# Fitting a minibinder to an anti-sigma factor antagonist

The target was an anti-sigma factor antagonist from Mycobacteriales: MKADSFEPVVVDDDQDASPAGRALALISTRRDQLTILTAHGSIDLLTVPRLGAAVLEAASGQPRGLIIDLTATDFLASSGIAALLAARDTITPSGRFGLVGDHPAITRPLQMTGFDRTLALYATLADAFAAMTQD

The starting binder was an 87-residue miniprotein: PSRIEIIKRIRRRFKEYMKEHKMTEQDLFRFLKKKDIKAAFIFLDFMQILDRYDGNKIDDDEAEDLVKEYESFPSFKDEDEFFKLLQ

Co-folded model of the target and the binder:
């Protein structure tokens, strides 16, 4: 019954075809030339286009780096992993790319596929920020 | 049987295969990927769905809705299609 908990989210929510309460809400913030996309909910076949659109918008601003914060993401399907790889390819080499997530819904699928080493995965946003703002 | 019960049977059979052949989950994923790349990724997604279901983070209806998204993939139709990948 917690769909209302996402109503304050800045991200466009005109796509509501998700069955049974699965949704993706994205919050974009900026700090020190980095864009941080915070993802709430599920990254799956139905929501991946919304993530892709947010990445393209973030990339158009030519940030020094993009962090996708998956701390509040409760499901990462294989299509989501593909979208994260595409996001990295969109930002690099001109910018830096990183992920944040420390819970099994994120770490397990990335580790099982071996993409945890290919995608820069940090345990915390602070760790990602420290690594991506170094000279 | 329900879609969830079919996926549980798939998980059990593949875990038995892993134990018999001393494979990690990553080894199994690579093995399946060589046979059928779509099936390998569908299997990964099913394992994540079952983890949430077993942990009571989603109910029967939510689990069925998630699995329903894979109905259009030919290799999903029944557990026998997945078991052919082990041969």
């Amino acid at each position: 019954m917690k769909a209302d908990s996402f109503e304050p989210v800045v991200v466009d929510d005109d796509q509501d075809a998700s069955p049974a309460g699965r949704a993706l809400a994205l919050i974009s913030t900026r700090r020190d030339q980095l864009t941080i996309l915070t993802a709430h909910g599920s990254i799956d076949l139905l929501t991946v286009p919304r993530l892709g659109a947010a990445v393209l918008e973030a990339a158009s601003g030519q940030p020094r780096g993009l962090i996708i914060d998956l701390t509040a993401t409760d499901f990462l399907a294989s299509s989501g992993i593909a979208a994260l790889l595409a996001a990295r390819d969109t930002i690099t080499p001109s910018g830096r790319f990183g992920l944040v997530g420390d819970h099994p819904a994120i770490t397990r699928p990335l580790q099982m596929t071996g993409f945890d080493r290919t995608l820069a995965l940090y345990a915390t946003l602070a760790d990602a920020f420290a690594a991506m703002t170094q000279d | 049987p329900s879609r969830i019960e079919i996926i549980k049977r798939i998980r059990r059979r593949f875990k038995e295969y892993m134990k018999e052949h001393k494979m990690t989950e990553q080894d199994l994923f690579r093995f399946l990927k060589k046979k059928d790349i779509k099936a390998a990724f569908i299997f990964l997604d099913f394992m994540q769905i079952l983890d949430r279901y077993d942990g009571n983070k989603i109910d029967d209806d939510e689990a069925e809705d998630l699995v329903k998204e894979y109905e259009s993939f030919p290799s999903f139709k029944d557990e026998d299609e997945f078991f052919k990948l082990l041969q």

The site included target loop residues D74 to A77, the adjoining S78, and a helical stretch from R108 to T113. Binder helix 2 met that stretch, helix 3 spanned both regions, and helix 4 reached target R22, L45 and L46. Below, residues belong to the binder unless marked as the target's. Every structure and change in binding was predicted, not measured.

## The face formed by helices 2 and 3

The E25D and Q26M variant brought no predicted gain or loss over the start, which remained the running best. The shorter D25 kept the salt bridge to target R108, and both positions still lay against target M112, so the new side chains apparently did the same jobs.

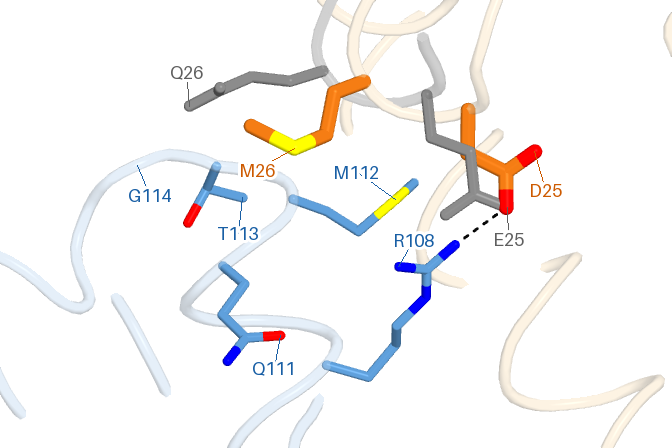
E25D and Q26M near target R108 and M112, with old side chains gray, new ones orange and target residues blue. Dashes in these pictures mark polar contacts in a single prediction; some don't hold up in repeat predictions, and the text doesn't count them.

At a quick pass, E25Y, L44E and D45K seemed to hurt predicted binding badly, and no reliable pose emerged. E25 had paired with target R108, L44 had rested on target M112, and D45 had hydrogen-bonded to target S78. Losing those polar partnerships or putting charge against methionine could each have been costly.

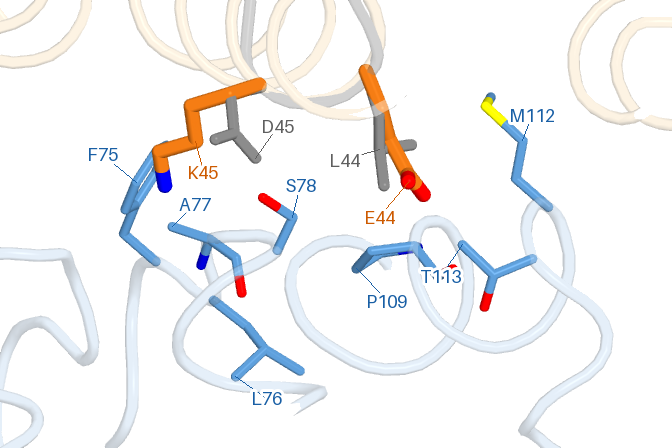
D45K and L44E laid onto the earlier pose, near target A77, S78 and M112.

F29Y and R52E against the running best was a predicted tie, so neither was kept. Y29 added target M112 to its contact with target T113. E52 only grazed target D74, giving up arginine's backbone hydrogen bond there and its packing on target F75. The changes may have offset each other, or both mattered little.

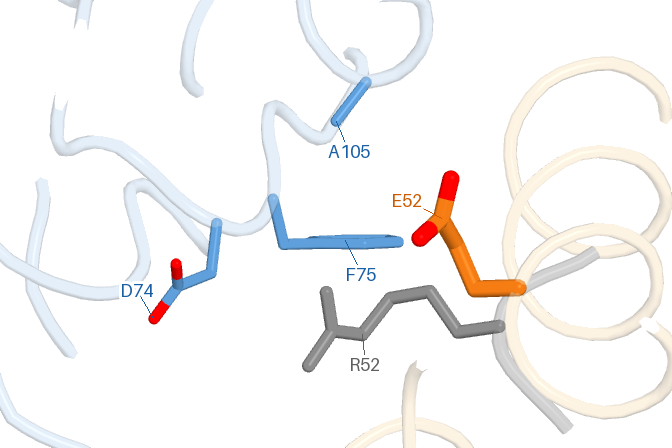
R52E beside target D74 and F75.

For predicted binding, F41N with F73Y was beneficial, and this design became the running best. N41 still lay against target S78, while Y73 let go of target L45. Elsewhere, F43 reached target M112, and L44 gained target S78 and P109. A smaller, polar neighbor for the serine may have let helix 3 settle closer, although neither swap was tested alone.

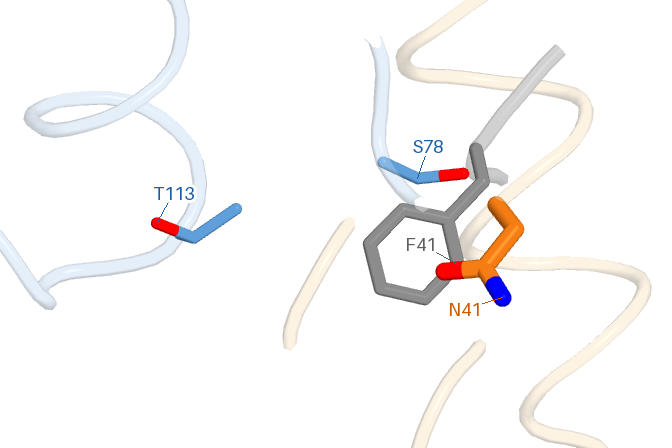
F41N near target S78 and T113.

The N41D, D45A and R52Y variant was dropped, with far worse predicted binding. It could not be placed confidently. Alanine could not supply D45's side-chain hydrogen bonds to target S78, D41 introduced charge at a position facing that serine, and tyrosine could not replace the salt bridge R52 by then made with target D74. Any of these might have contributed.

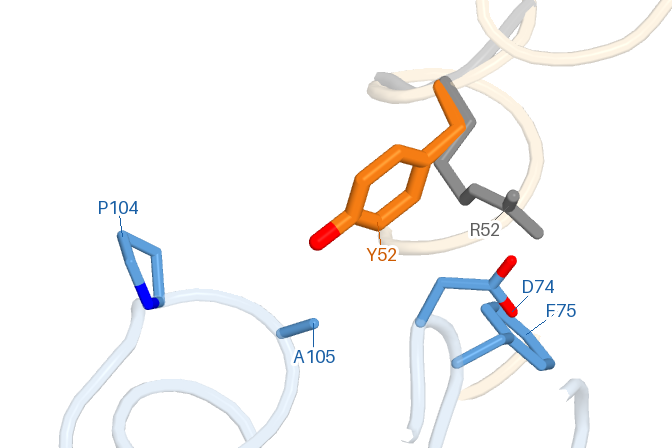
R52Y laid onto the earlier pose, beside target D74 and F75.

## Helix 4 and the middle of helix 3

On a quick look, D65E and E69R seemed neutral for predicted binding and were left behind. Position 65 lost its salt bridge to target R22, while R69 formed one with target D44 and stayed on target L46. Contacts with target L45 and between F43 and target M112 lapsed. One ion pair may have compensated for the other.

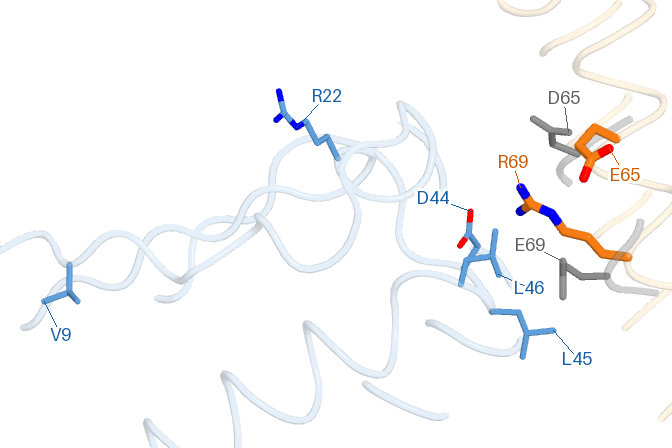
E69R and D65E near target R22, D44 and L46.

Setting K33P, Q48I and D65W against the running best gave the predicted advantage to the running best. In a different pose, I48 touched target F75, A77 and P109 but lacked glutamine's hydrogen bond to the target L76 backbone. W65 lost the salt bridge to target R22. P33 merely brushed target L45, and proline may have disturbed helix 2.

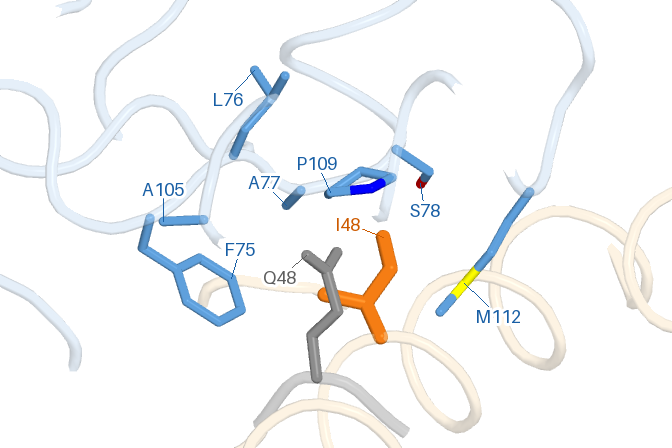
Q48I among target F75, L76, A77 and P109.

For predicted binding, F29L, L44V and D45P were very harmful, leaving no trustworthy pose. The first two shrank side chains that had covered target T113 and target S78, P109 and M112, respectively. Proline removed the carboxylate that had bonded to target S78 and may also have kinked helix 3.

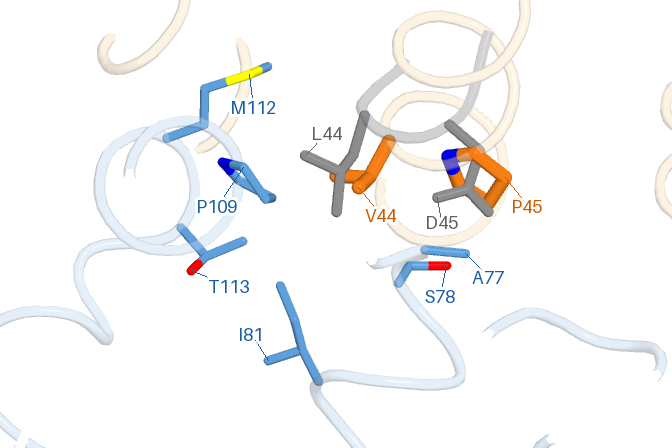
L44V and D45P laid onto the earlier pose, near target S78, P109 and M112.

The E69L and E71A variant was a keeper, predicted to bind better, and became the running best. L69 met target L45 and L46 as glutamate had, plausibly offering those leucines a better, nonpolar partner. A71 only skimmed target F6. The pose also shifted, bringing Y70 onto target A77 and taking F43 off target M112, so the source of the gain was uncertain.

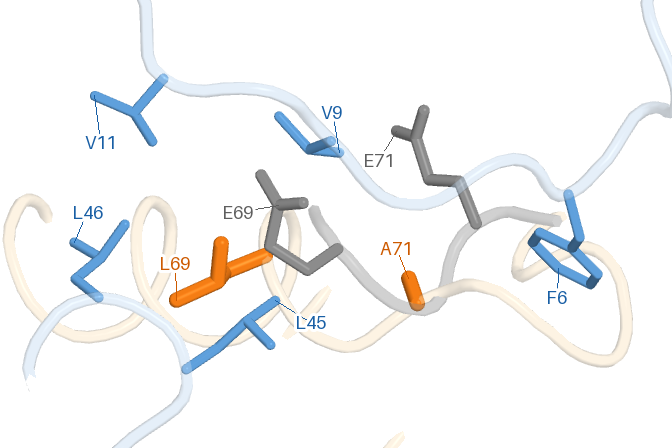
E69L and E71A with target F6, L45 and L46.

A quick pass on Q48L, D51E and L66M suggested better predicted binding, and all three entered the running best. L48 stayed on target F75 and P109 without the hydrogen bond to target L76. E51 kept the salt bridge to target R108, and position 66 moved from target R22 to target F75. Nonpolar packing around that ring may have outweighed L44's loss of target P109 and T113 as the pose shifted.

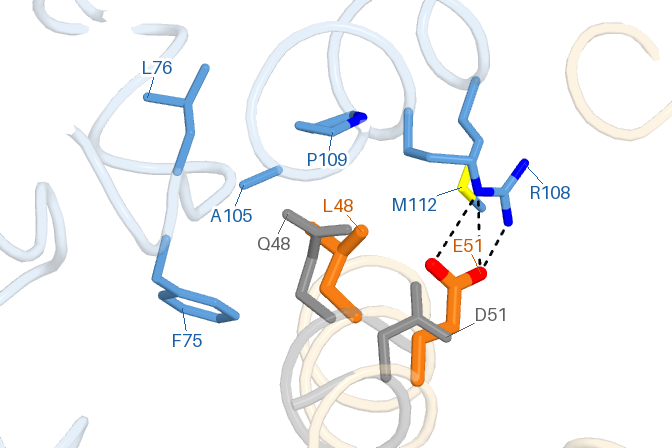
Q48L and D51E near target F75, R108 and P109.

R52W, D65N and L69A versus the running best gave a large predicted advantage to the running best. W52 still lay on target D74 and F75 but lost the backbone hydrogen bond. A69 left target L46 for target P19, which N65 also grazed. Since the R52E design had lost that hydrogen bond without evident harm, tryptophan's bulk or the missing leucine seemed likelier causes.

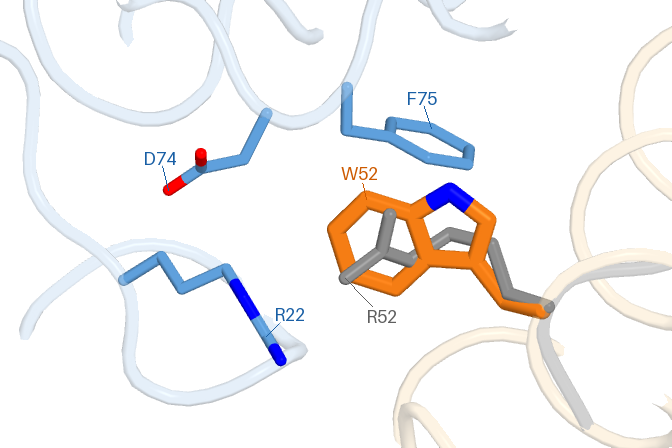
R52W near target D74 and F75, with the old binder laid onto the new pose.

For computed binding, Q26S, L48V and E51R were strongly harmful, and the binder found no dependable placement. R51 put a positive charge where glutamate had paired with target R108, probably creating repulsion. The shorter V48 may have fallen short of target F75 and P109, and S26 may have missed glutamine's hydrogen bond to the target Q111 backbone.

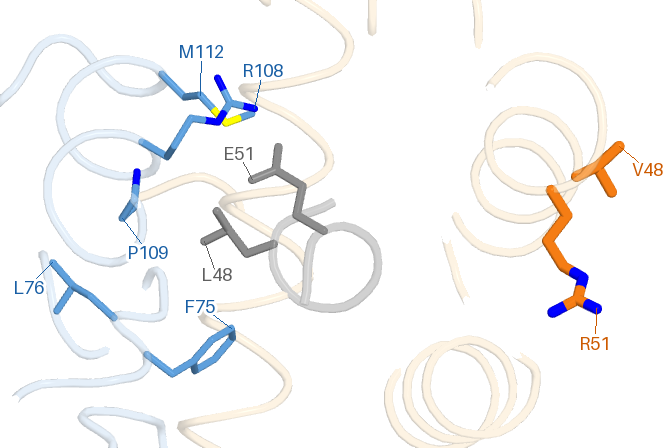
L48V and E51R laid onto the earlier pose, near target F75, R108 and P109.

## The target's helical stretch and the interface margins

The F29Y and I37P variant was dropped, being predicted to bind far worse. Y29 remained on target T113 and position 37 had no lasting target contact before or after, so those contacts explained little. The pose shifted, perhaps because proline strained helix 3 or tyrosine's hydroxyl needed room.

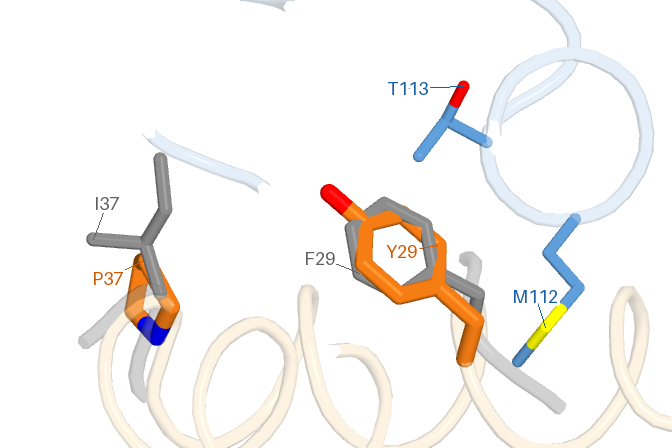
F29Y and I37P with target M112 and T113.

At a glance, D54E and D60E seemed neutral for predicted binding and were not retained. Neither position engaged the target steadily in either form, although Q26 picked up target M112. Conserving charge away from the interface apparently changed little.

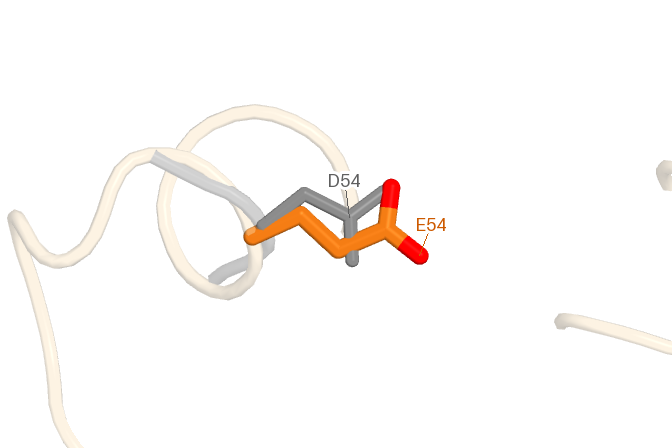
D54E with the old binder laid onto the new pose and no target residue close enough to draw.

F29Y and D65E against the running best left the predicted advantage with the running best. Y29 kept target T113 and position 65 stayed out of steady contact, but the pose moved and I49 lost target F75. Tyrosine was a plausible cause, though its earlier tie alongside R52E suggested that any cost depended on context.

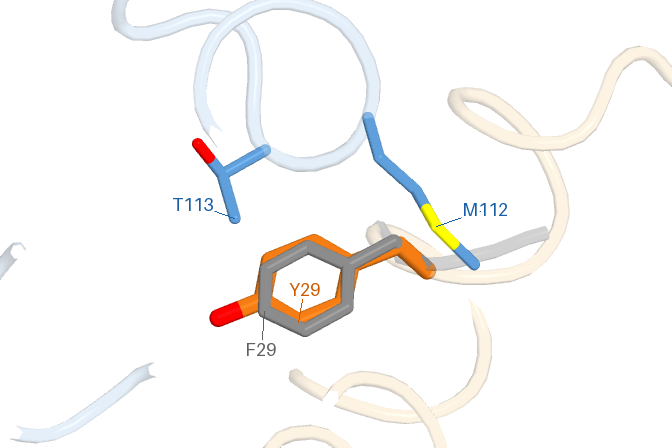
F29Y beside target M112 and T113.

For predicted binding, N41V with E51Q was very harmful. V41 scarcely reached target S78, and neutral Q51 reduced the salt bridge with target R108 to a hydrogen bond. A new salt bridge between R52 and target D74 apparently could not make up the difference.

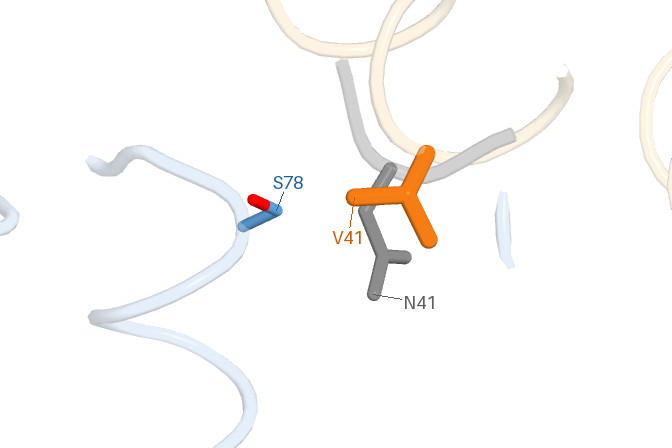
N41V beside target S78.

The Q26E and M66Q variant showed no predicted gain or loss and was set aside. E26 traded the hydrogen bond to target Q111 for a salt bridge with target R117, while Q66 nearly left target F75. L44 gained target T113 and M47 gained target M112, but R30 approached the like-charged target R117. These effects may have cancelled.

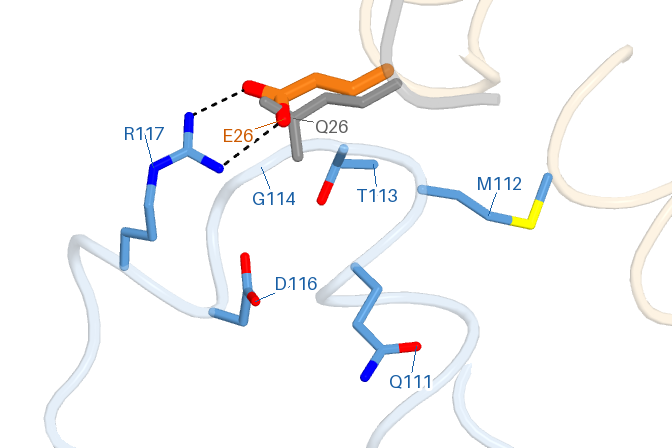
Q26E near target Q111, G114 and R117.

On a quick pass, I49F and E51M seemed to hurt predicted binding severely. Although larger, F49 hardly touched target F75, and M51 replaced the salt bridge with glancing contacts to target P104, A105 and R108. In the shifted pose, R52 exchanged its backbone hydrogen bond to target D74 for a salt bridge there and a hydrogen bond to target S42. Lost charge, poorer packing or both could have been responsible.

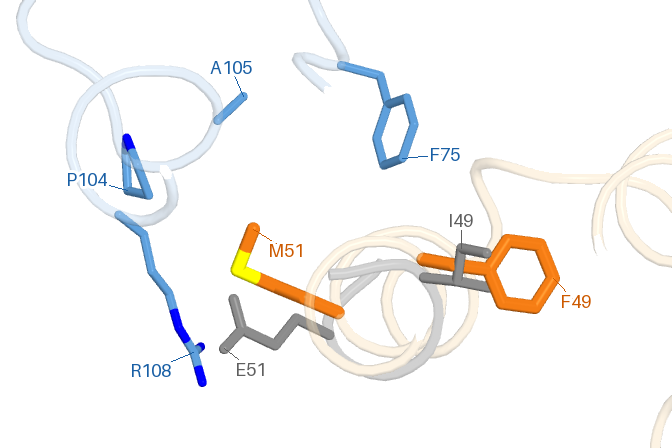
E51M and I49F near target F75, A105 and R108.

## The interface as a whole

The best design overall carried F41N, Q48L, D51E, L66M, E69L, E71A and F73Y, and was predicted to bind far better than the start: PSRIEIIKRIRRRFKEYMKEHKMTEQDLFRFLKKKDIKAANIFLDFMLILERYDGNKIDDDEAEDMVKLYASYPSFKDEDEFFKLLQ

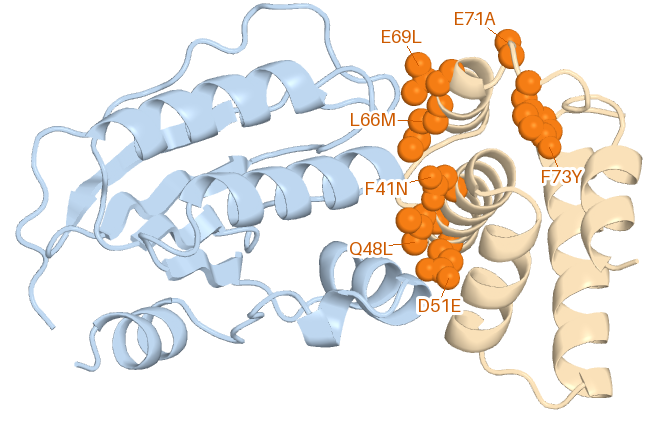
The whole final complex, with the target pale blue, the binder pale orange and side chains that differ from the start as orange spheres.

The predictions favored a nonpolar face: L48, I49 and M66 around target F75, L44 on target M112, F29 on target T113, and L69 on target L46. Beside it they favored small polar side chains at target S78, namely N41 and the hydrogen-bonding D45, and an acid at position 51, joining E25 in pairing with target R108. Position 26 accepted methionine or glutamate, and R52's hydrogen bond to target D74 appeared dispensable in one setting.

The predictions disfavored every design that replaced D45, removed the negative charge at 51 or put proline into a helix. Designs with the beta-branched valine or isoleucine at 41, 44 or 48 also fared worse. Because the swaps came in groups, these preferences were inferences from combinations, but together they pointed to intact helices, well-fitted nonpolar side chains, and acids facing target S78 and R108.